The target was the chloroplast small ribosomal subunit protein uS17c, or possibly one domain of it. Its binding site spanned both strands and loops, mixing hydrophobic side chains with polar and charged ones. The binder was a nanobody, numbered sequentially along its chain. All structures and outcomes described here came from computation, and none was measured.

Target sequence: MAKKETSGIVVSNKMNKTIVVAVKKQIPHKKYGKIITKTNKYYAHDSFNECCIGDRVKIQEIRPLSKNKRWNLIELITKK

Starting nanobody, the first reference: EVQLVESGGGLVQTGDSLRLSCAASGSLSGIFEMAWFRQAPGKQRELVARVLYNGSTGYADFAKVRFTISRDTAKQTVYLQMSSLRPEDTAVYYCAVDDYDPAYWGQGTQVTVSS

Folding the sequences together gives this model.
């Protein structure tokens, strides 16, 4: 029942009730100890098509809604 | 099968308040989301306010100050408290429920604000 949450920036809202959220995290590079930025993209459900590209949102992992949509919008943090 | 029953619309005057209600009958999952939309004659349907499954609310710019959305999850009911109504708020107001496919819509309730 653990549900993962993460936040990121909406990079696409062209699909009905679906946003693509880019989530950046900084991780140590194994070999050199430097900090690198890794960007993952998640498909999230946006029930009412309210999100726009550039919005900062929080998403939560839920049961799969489709092959690529396992996340749900739970907060619109900042409108662009 | 889920059916939505809207109530609370009517004819009011500029400056008045109305409270809209929408109750969902039937079985929804434990994670559903509810919203109010409106459509004025000759215009596209637009989001007024919504409440996400975790209780987070959101509003269109025209609604932020004057309208308040709330939900009673146990009753599967969403409310829209509308204050300081203006003639431009005249529209059919629709309740929507998204149960992560399928989505459900009410038949609409007319709100008319006279000068």
């Amino acid at each position: 029942m653990a549900k993962k949450e993460t936040s990121g920036i909406v990079v696409s809202n062209k699909m009905n009730k679906t946003i693509v959220v880019a989530v950046k995290k900084q991780i140590p590079h194994k070999k050199y100890g430097k900090i690198i930025t890794k960007t993952n993209k998640y498909y999230a459900h946006d029930s009412f098509n309210e999100c726009c590209i550039g919005d900062r949102v929080k998403i939560q992992e839920i049961r799969p809604l489709s092959k690529n949509k396992r996340w749900n919008l739970i907060e619109l943090i900042t409108k662009k | 099968e889920v059916q939505l029953v809207e109530s609370g619309g009517g004819l009011v005057q500029t400056g008045d308040s109305l409270r809209l209600s929408c109750a969902a009958s039937g079985s929804l999952s434990g994670i559903f989301e509810m919203a109010w939309f409106r459509q004025a004659p000759g215009k596209q349907r637009e989001l007024v306010a919504r409440v996400l499954y975790n209780g987070s609310t959101g509003y269109a710019d025209f609604a932020k100050v004057r309208f308040t959305i709330s939900r009673d999850t146990a009753k599967q009911t969403v409310y829209l408290q509308m204050s300081s109504l203006r003639p431009e708020d005249t529209a059919v107001y629709y309740c929507a429920v998204d149960d992560y496919d399928p989505a459900y819509w009410g038949q609409g309730t007319q709100v008319t604000v006279s000068s």

## Mutant 1

I31E/Y53W was predicted to diminish binding severely, and no reliable pose emerged. In CDR2, Tyr53 had hydrogen-bonded to target Gln60 and rested on Ile74, while Ile31 of CDR1 only grazed target Arg63. Tryptophan's greater bulk and missing hydroxyl were plausible liabilities.

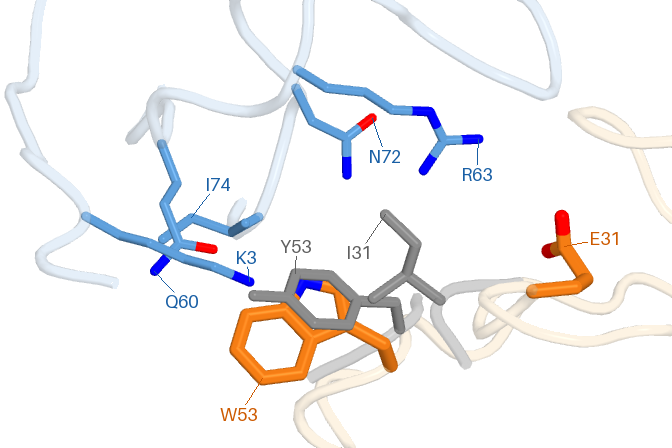
I31E/Y53W on the earlier pose near target Gln60, Arg63 and Ile74, with old side chains gray, new ones orange and target residues blue. The close-ups each come from a single predicted structure, whose polar contacts are dashed; the discussion ignores those that don't recur across predictions.

## Mutant 2

Y53V/A103P underperformed badly in silico and could not be placed with confidence. Valine lacked tyrosine's reach and its hydroxyl. Proline also constrained CDR3 where Ala103 had brushed target Lys17, so either replacement could have been responsible.

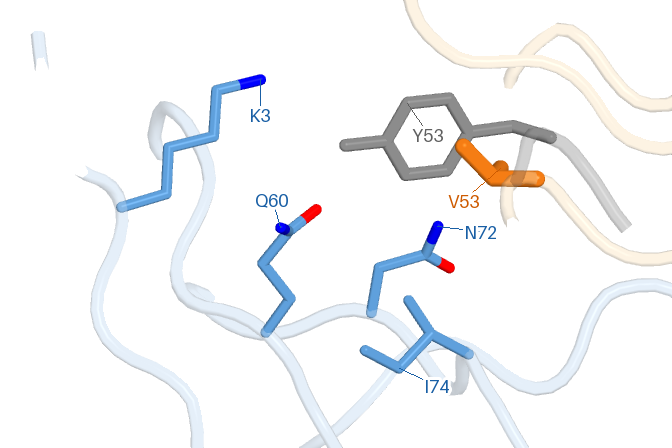
Y53V near target Gln60, Asn72 and Ile74.

## Mutant 3

By the model, Y53H/D101P was far less likely to bind, and its position was uncertain. Histidine kept a ring but was perhaps too short to serve target Gln60 and Ile74 as tyrosine had. Proline, meanwhile, removed a CDR3 charge near target Lys17.

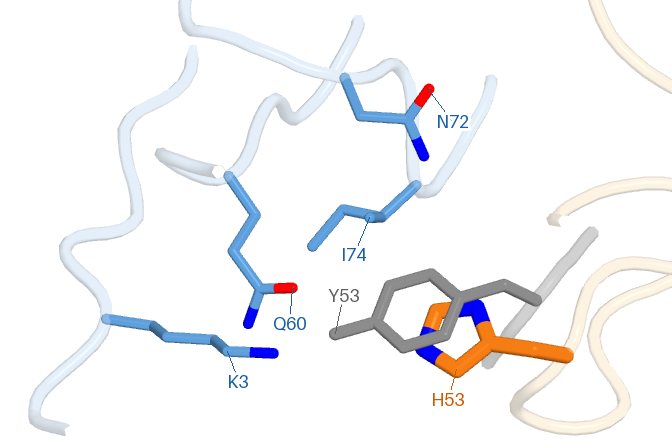
Y53H laid onto the earlier pose near target Gln60 and Ile74.

## Mutant 4

A35E/N54R was predicted to be highly damaging, leaving no dependable pose. Ala35 of CDR1 had touched target Phe48, a poor neighbor for a carboxylate. Asn54 of CDR2 had lain against target Ile74 and hydrogen-bonded to its backbone, an arrangement that the longer arginine might not reproduce.

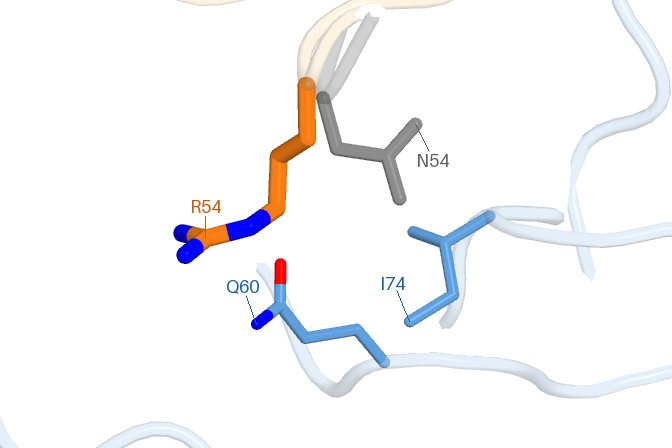
N54R laid onto the earlier pose beside target Gln60 and Ile74.

## Mutant 5

With R50E/Y100E, predicted binding fell steeply and no convincing complex formed. Binder Arg50, in CDR2, had made a salt bridge with target Glu50, so the charge reversal probably introduced repulsion. CDR3 also lost the tyrosine that had covered target His45 and Leu65 and hydrogen-bonded to Asn72.

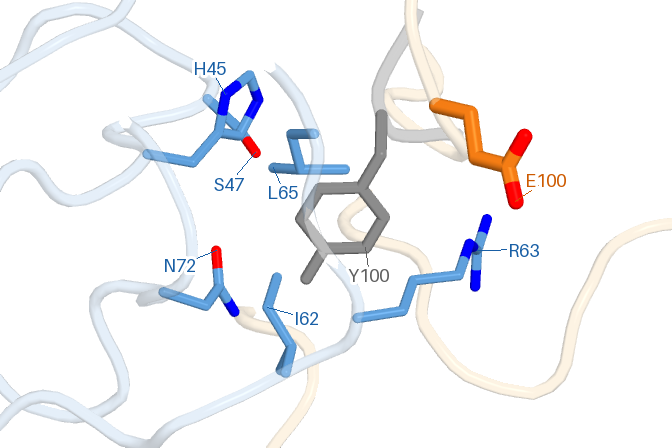
Y100E laid onto the earlier pose near target His45, Leu65 and Asn72.

## Mutant 6

L52I/S56A was predicted to boost binding greatly and became the reference. Leu52 of CDR2 had leaned on target Leu73 and Ile74, whereas Ile52 met Asn72; position 56 stayed peripheral. The nanobody shifted, bringing its Phe32 against target His45, Leu65 and Asn72, although Arg50 and Asn54 lost some packing. Isoleucine's branching near the backbone may have favored this seating, but neither replacement was tested alone.

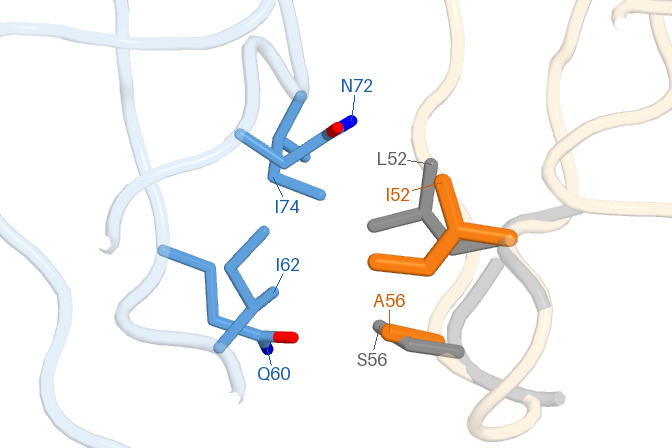
L52I/S56A near target Gln60, Asn72 and Ile74, with the old binder laid onto the new pose.

## Mutant 7

F32P/P102N outperformed the reference in silico and took its place. Pro32 gave up the phenylalanine's contacts in CDR1, and position 102 of CDR3 still only skimmed target Lys17. Elsewhere, Ile52 gained packing on target Ile74 and Tyr100 regained its hydrogen bond to target Asn72, while Glu33 lost packing on target Ser47. The benefit may have been indirect, arising from altered loop shapes.

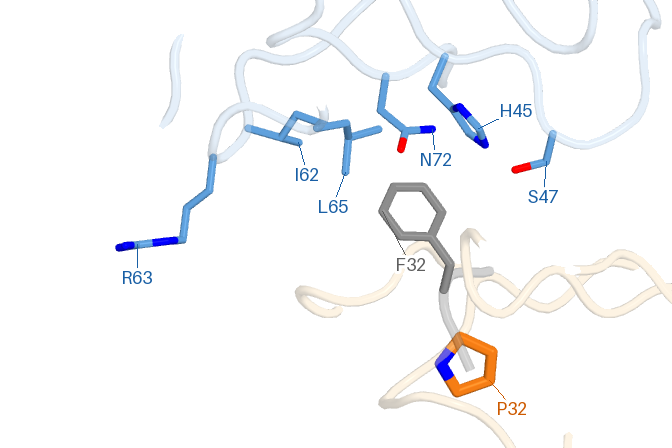
F32P near target His45, Leu65 and Asn72.

## Mutant 8

A35N/D98F was much less likely to bind, by the model, and found no settled pose. Asp98 of CDR3 had formed a salt bridge with target Lys17 and hydrogen bonds with His45 and Ser47, interactions that phenylalanine could not supply. Asn35 also put a polar group where alanine had met target Phe48.

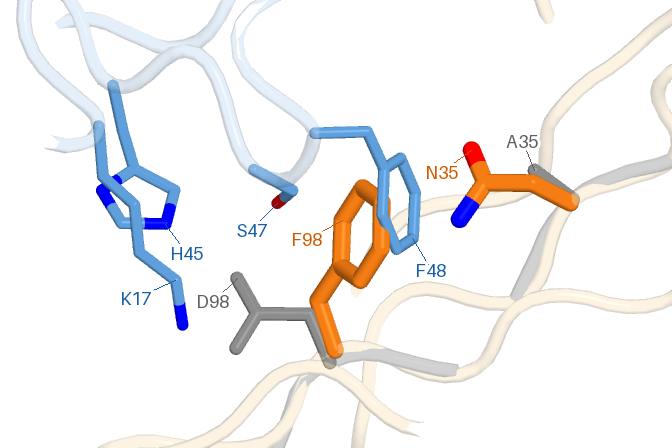
A35N/D98F laid onto the earlier pose near target Lys17, His45, Ser47 and Phe48.

## Mutant 9

G30S/I52L was predicted to diminish binding. Position 30 of CDR1 stayed clear of the target, and leucine touched target Asn72 and Ile74 as isoleucine had. Tyr100 lost its hydrogen bond to target Asn72, though Asn102 gained a backbone hydrogen bond with target Lys17. The result fitted a preference for isoleucine without proving it.

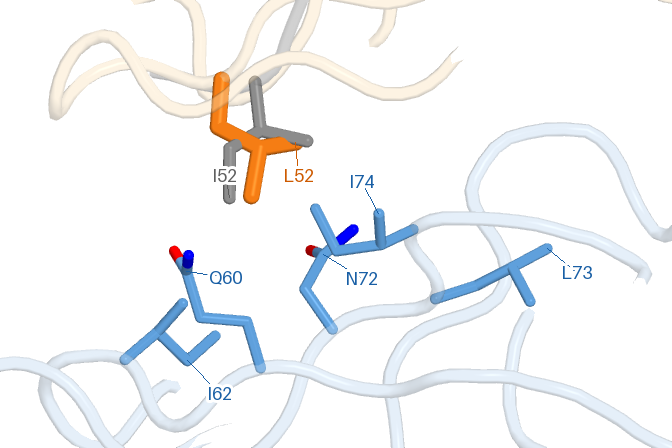
I52L near target Asn72, Leu73 and Ile74.

## Mutant 10

T57N/Y59G underperformed in silico. These CDR2 positions kept their contacts: a glancing one from 57 to target Ile74, and a backbone hydrogen bond between 59 and target Glu75. Framework Lys64 came close to target Lys58, so repulsion may have contributed, as may glycine's flexibility.

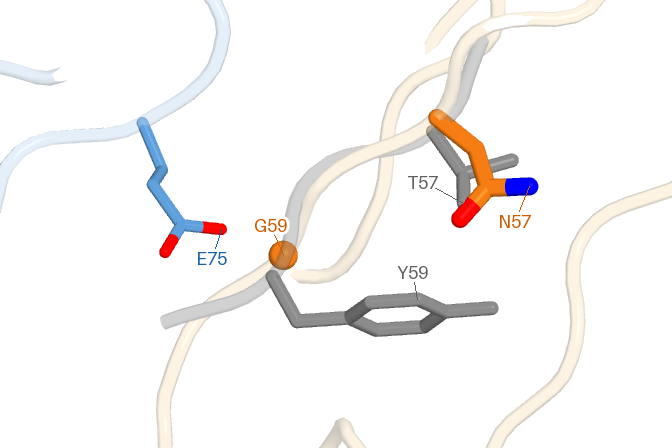
T57N/Y59G near target Glu75.

## Mutant 11

The model rated E33F/Y100S as severely damaging and offered no trustworthy pose. Glu33 of CDR1 had hydrogen-bonded to target Ser47 and Asn72, which phenylalanine's side chain could not do. Serine kept a hydroxyl at position 100 but lacked the ring that had spanned target His45 and Leu65.

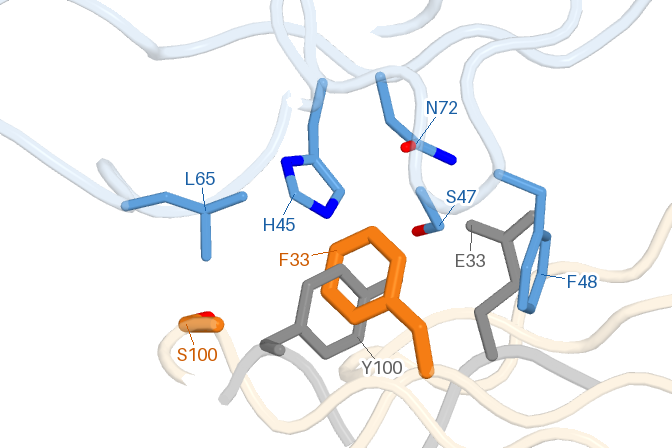
E33F/Y100S near target His45, Ser47, Phe48, Leu65 and Asn72.

## Mutant 12

R50P/T57P fell far behind in silico, with no credible placement. In the reference, Arg50 paired with target Glu50, lay along Leu73 and Ile74, and hydrogen-bonded to the Ile74 backbone. Proline offered neither the charge nor the reach, and two prolines may have distorted CDR2.

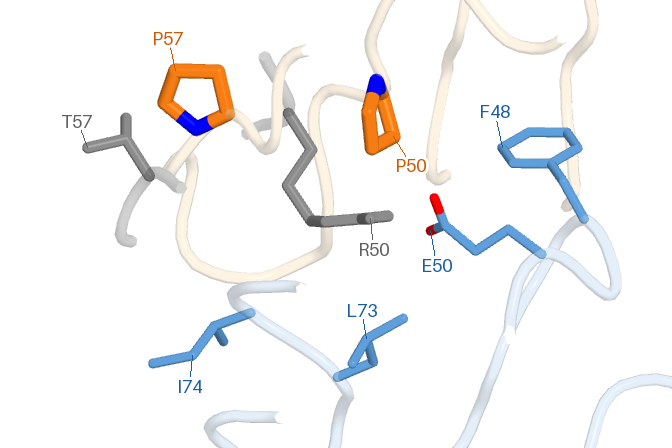
R50P/T57P near target Glu50, Leu73 and Ile74.

## Mutant 13

Predicted binding dropped sharply for E33F/N102W, whose pose was unresolved. Tryptophan added bulk at a position that had scarcely reached target Lys17. Because Tyr100 was intact this time, suspicion fell more heavily on the loss of Glu33's hydrogen bonds.

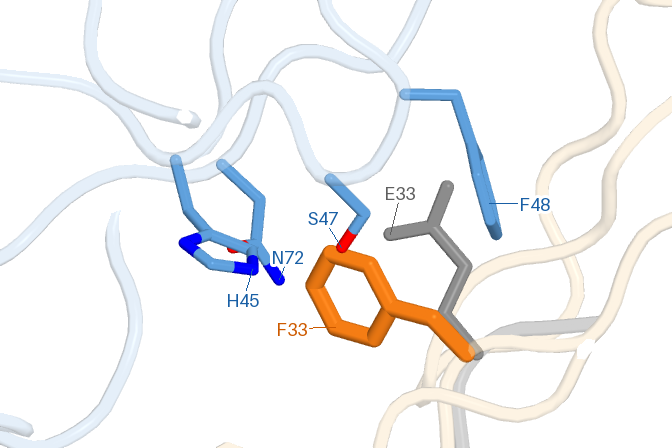
E33F near target Ser47, Phe48 and Asn72.

## Mutant 14

D98N/Y100N was predicted to be very damaging, although it still docked. Asn98 stayed against target Ser47 and Phe48 and hydrogen-bonded to the Ser47 backbone, but lost the links to Lys17 and His45. Asn100 hardly reached target His45. Polar side chains alone apparently could not substitute for this pairing of a charge and a ring.

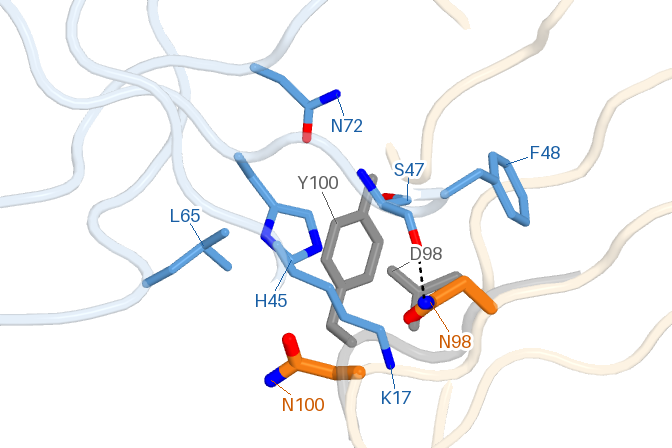
D98N/Y100N near target Lys17, His45, Ser47, Phe48 and Leu65.

## Mutant 15

G58W/D98N underperformed by a wide margin in silico and yielded no firm pose. Neutralizing Asp98 again removed the charge facing target Lys17. Tryptophan may also have crowded CDR2, where Gly58 had just skirted target Ile74 and Glu75.

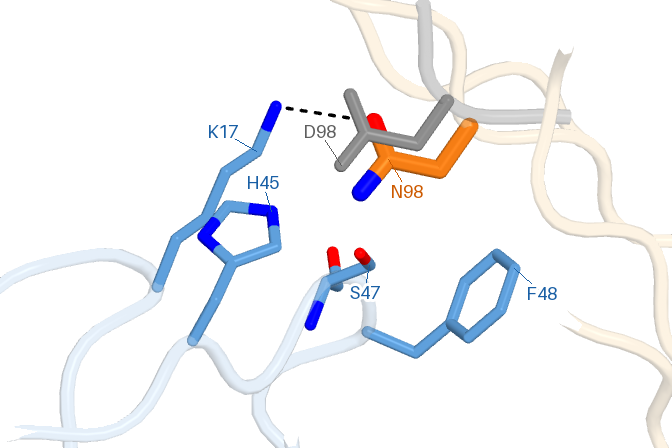
D98N near target Lys17, His45, Ser47 and Phe48.

## Mutant 16

By the model, E33Q/R50M was less likely to bind. Gln33 kept the hydrogen bonds to target Ser47 and Asn72 and removed a like charge near target Glu50, but lost contact with Phe48. Met50 preserved packing on target Leu73 and Ile74 without the salt bridge or backbone hydrogen bond. These losses seemed to outweigh any relief of repulsion.

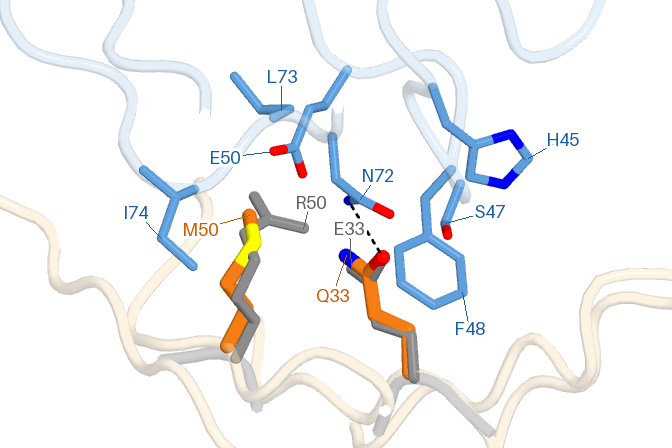
E33Q/R50M near target Ser47, Phe48, Glu50, Asn72, Leu73 and Ile74.

## Mutant 17

I52H/D98G was predicted to diminish binding drastically, and the model could not position it reliably. Glycine removed the whole side chain that had engaged target Lys17, His45 and Ser47. Histidine placed a polar ring where isoleucine had fitted against target Asn72 and Ile74.

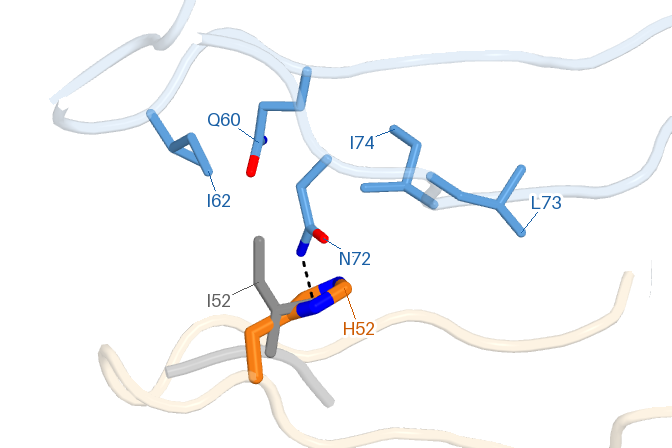
I52H near target Asn72, Leu73 and Ile74.

## Mutant 18

E33P/Y59F proved much poorer in silico. Pro33 touched target Ser47 and Phe48 but lost the hydrogen bonds, and Phe59 no longer engaged target Glu75. The nanobody moved, pulling Arg50 off target Leu73 and Ile74 and onto Phe48. New contacts, including a hydrogen bond from Tyr53 to target Gln60, evidently did not compensate.

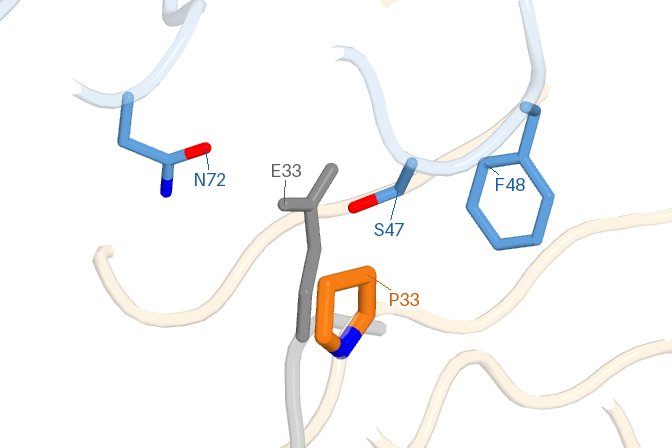
E33P near target Ser47, Phe48 and Asn72.

## Mutant 19

P32H/N102D was predicted to be tolerated, with little change, and was not carried forward. His32 met target Leu65 and hydrogen-bonded to Asn72, and Asp102 gained a backbone hydrogen bond with target Lys17. However, Tyr100 lost its hydrogen bond to target Asn72 and Ile52 left target Ile74, so gains and losses may have canceled.

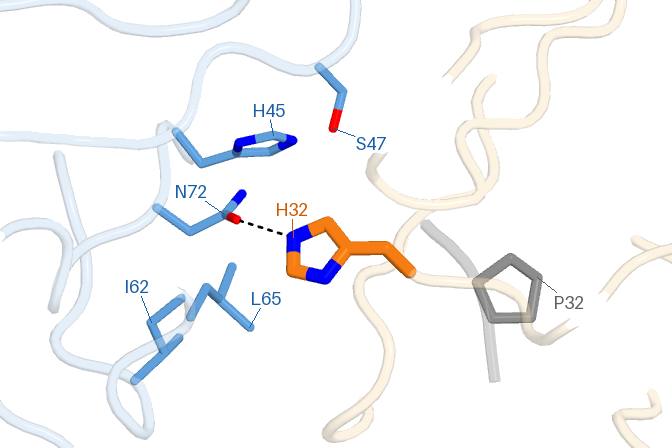
P32H near target His45, Leu65 and Asn72.

## The resulting design

The best design was mutant 7, carrying F32P/L52I/S56A/P102N. It had a confidently modelled interface and was predicted to bind far better than the starting nanobody.

Final sequence: EVQLVESGGGLVQTGDSLRLSCAASGSLSGIPEMAWFRQAPGKQRELVARVIYNGATGYADFAKVRFTISRDTAKQTVYLQMSSLRPEDTAVYYCAVDDYDNAYWGQGTQVTVSS

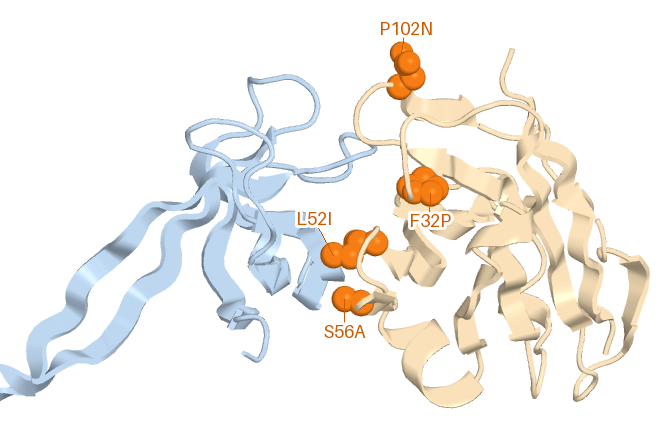
The final complex, with the target pale blue, the binder pale orange and side chains that differ from the start as orange spheres.

The predictions favored a hydrophobic cradle for target Phe48, supplied by binder Ala35, Phe37, Ala96, Ala103 and Trp105. Beside it, they favored an acidic residue at 98 for target Lys17, His45 and Ser47, a hydrogen-bonding side chain at 33 for target Ser47 and Asn72, and tyrosine at 100 for target His45, Leu65 and Asn72.

In CDR2, the model preferred arginine at 50, which combined charge pairing with target Glu50 and packing along Leu73 and Ile74, and an aliphatic residue at 52, probably isoleucine. Binder Tyr53 finally lay against target Ile62 and hydrogen-bonded to the Arg63 backbone, Asn54 engaged target Gln60, and Tyr59 and Lys64 held target Glu75. Positions 32 and 102 appeared more permissive.

Because replacements came in pairs, each individual preference remained an inference. Taken together, the predictions argued against removing the charges at 50 and 98, losing hydrogen bonding at 33, replacing Tyr53 or Tyr100, and putting polar groups at 35 against target Phe48.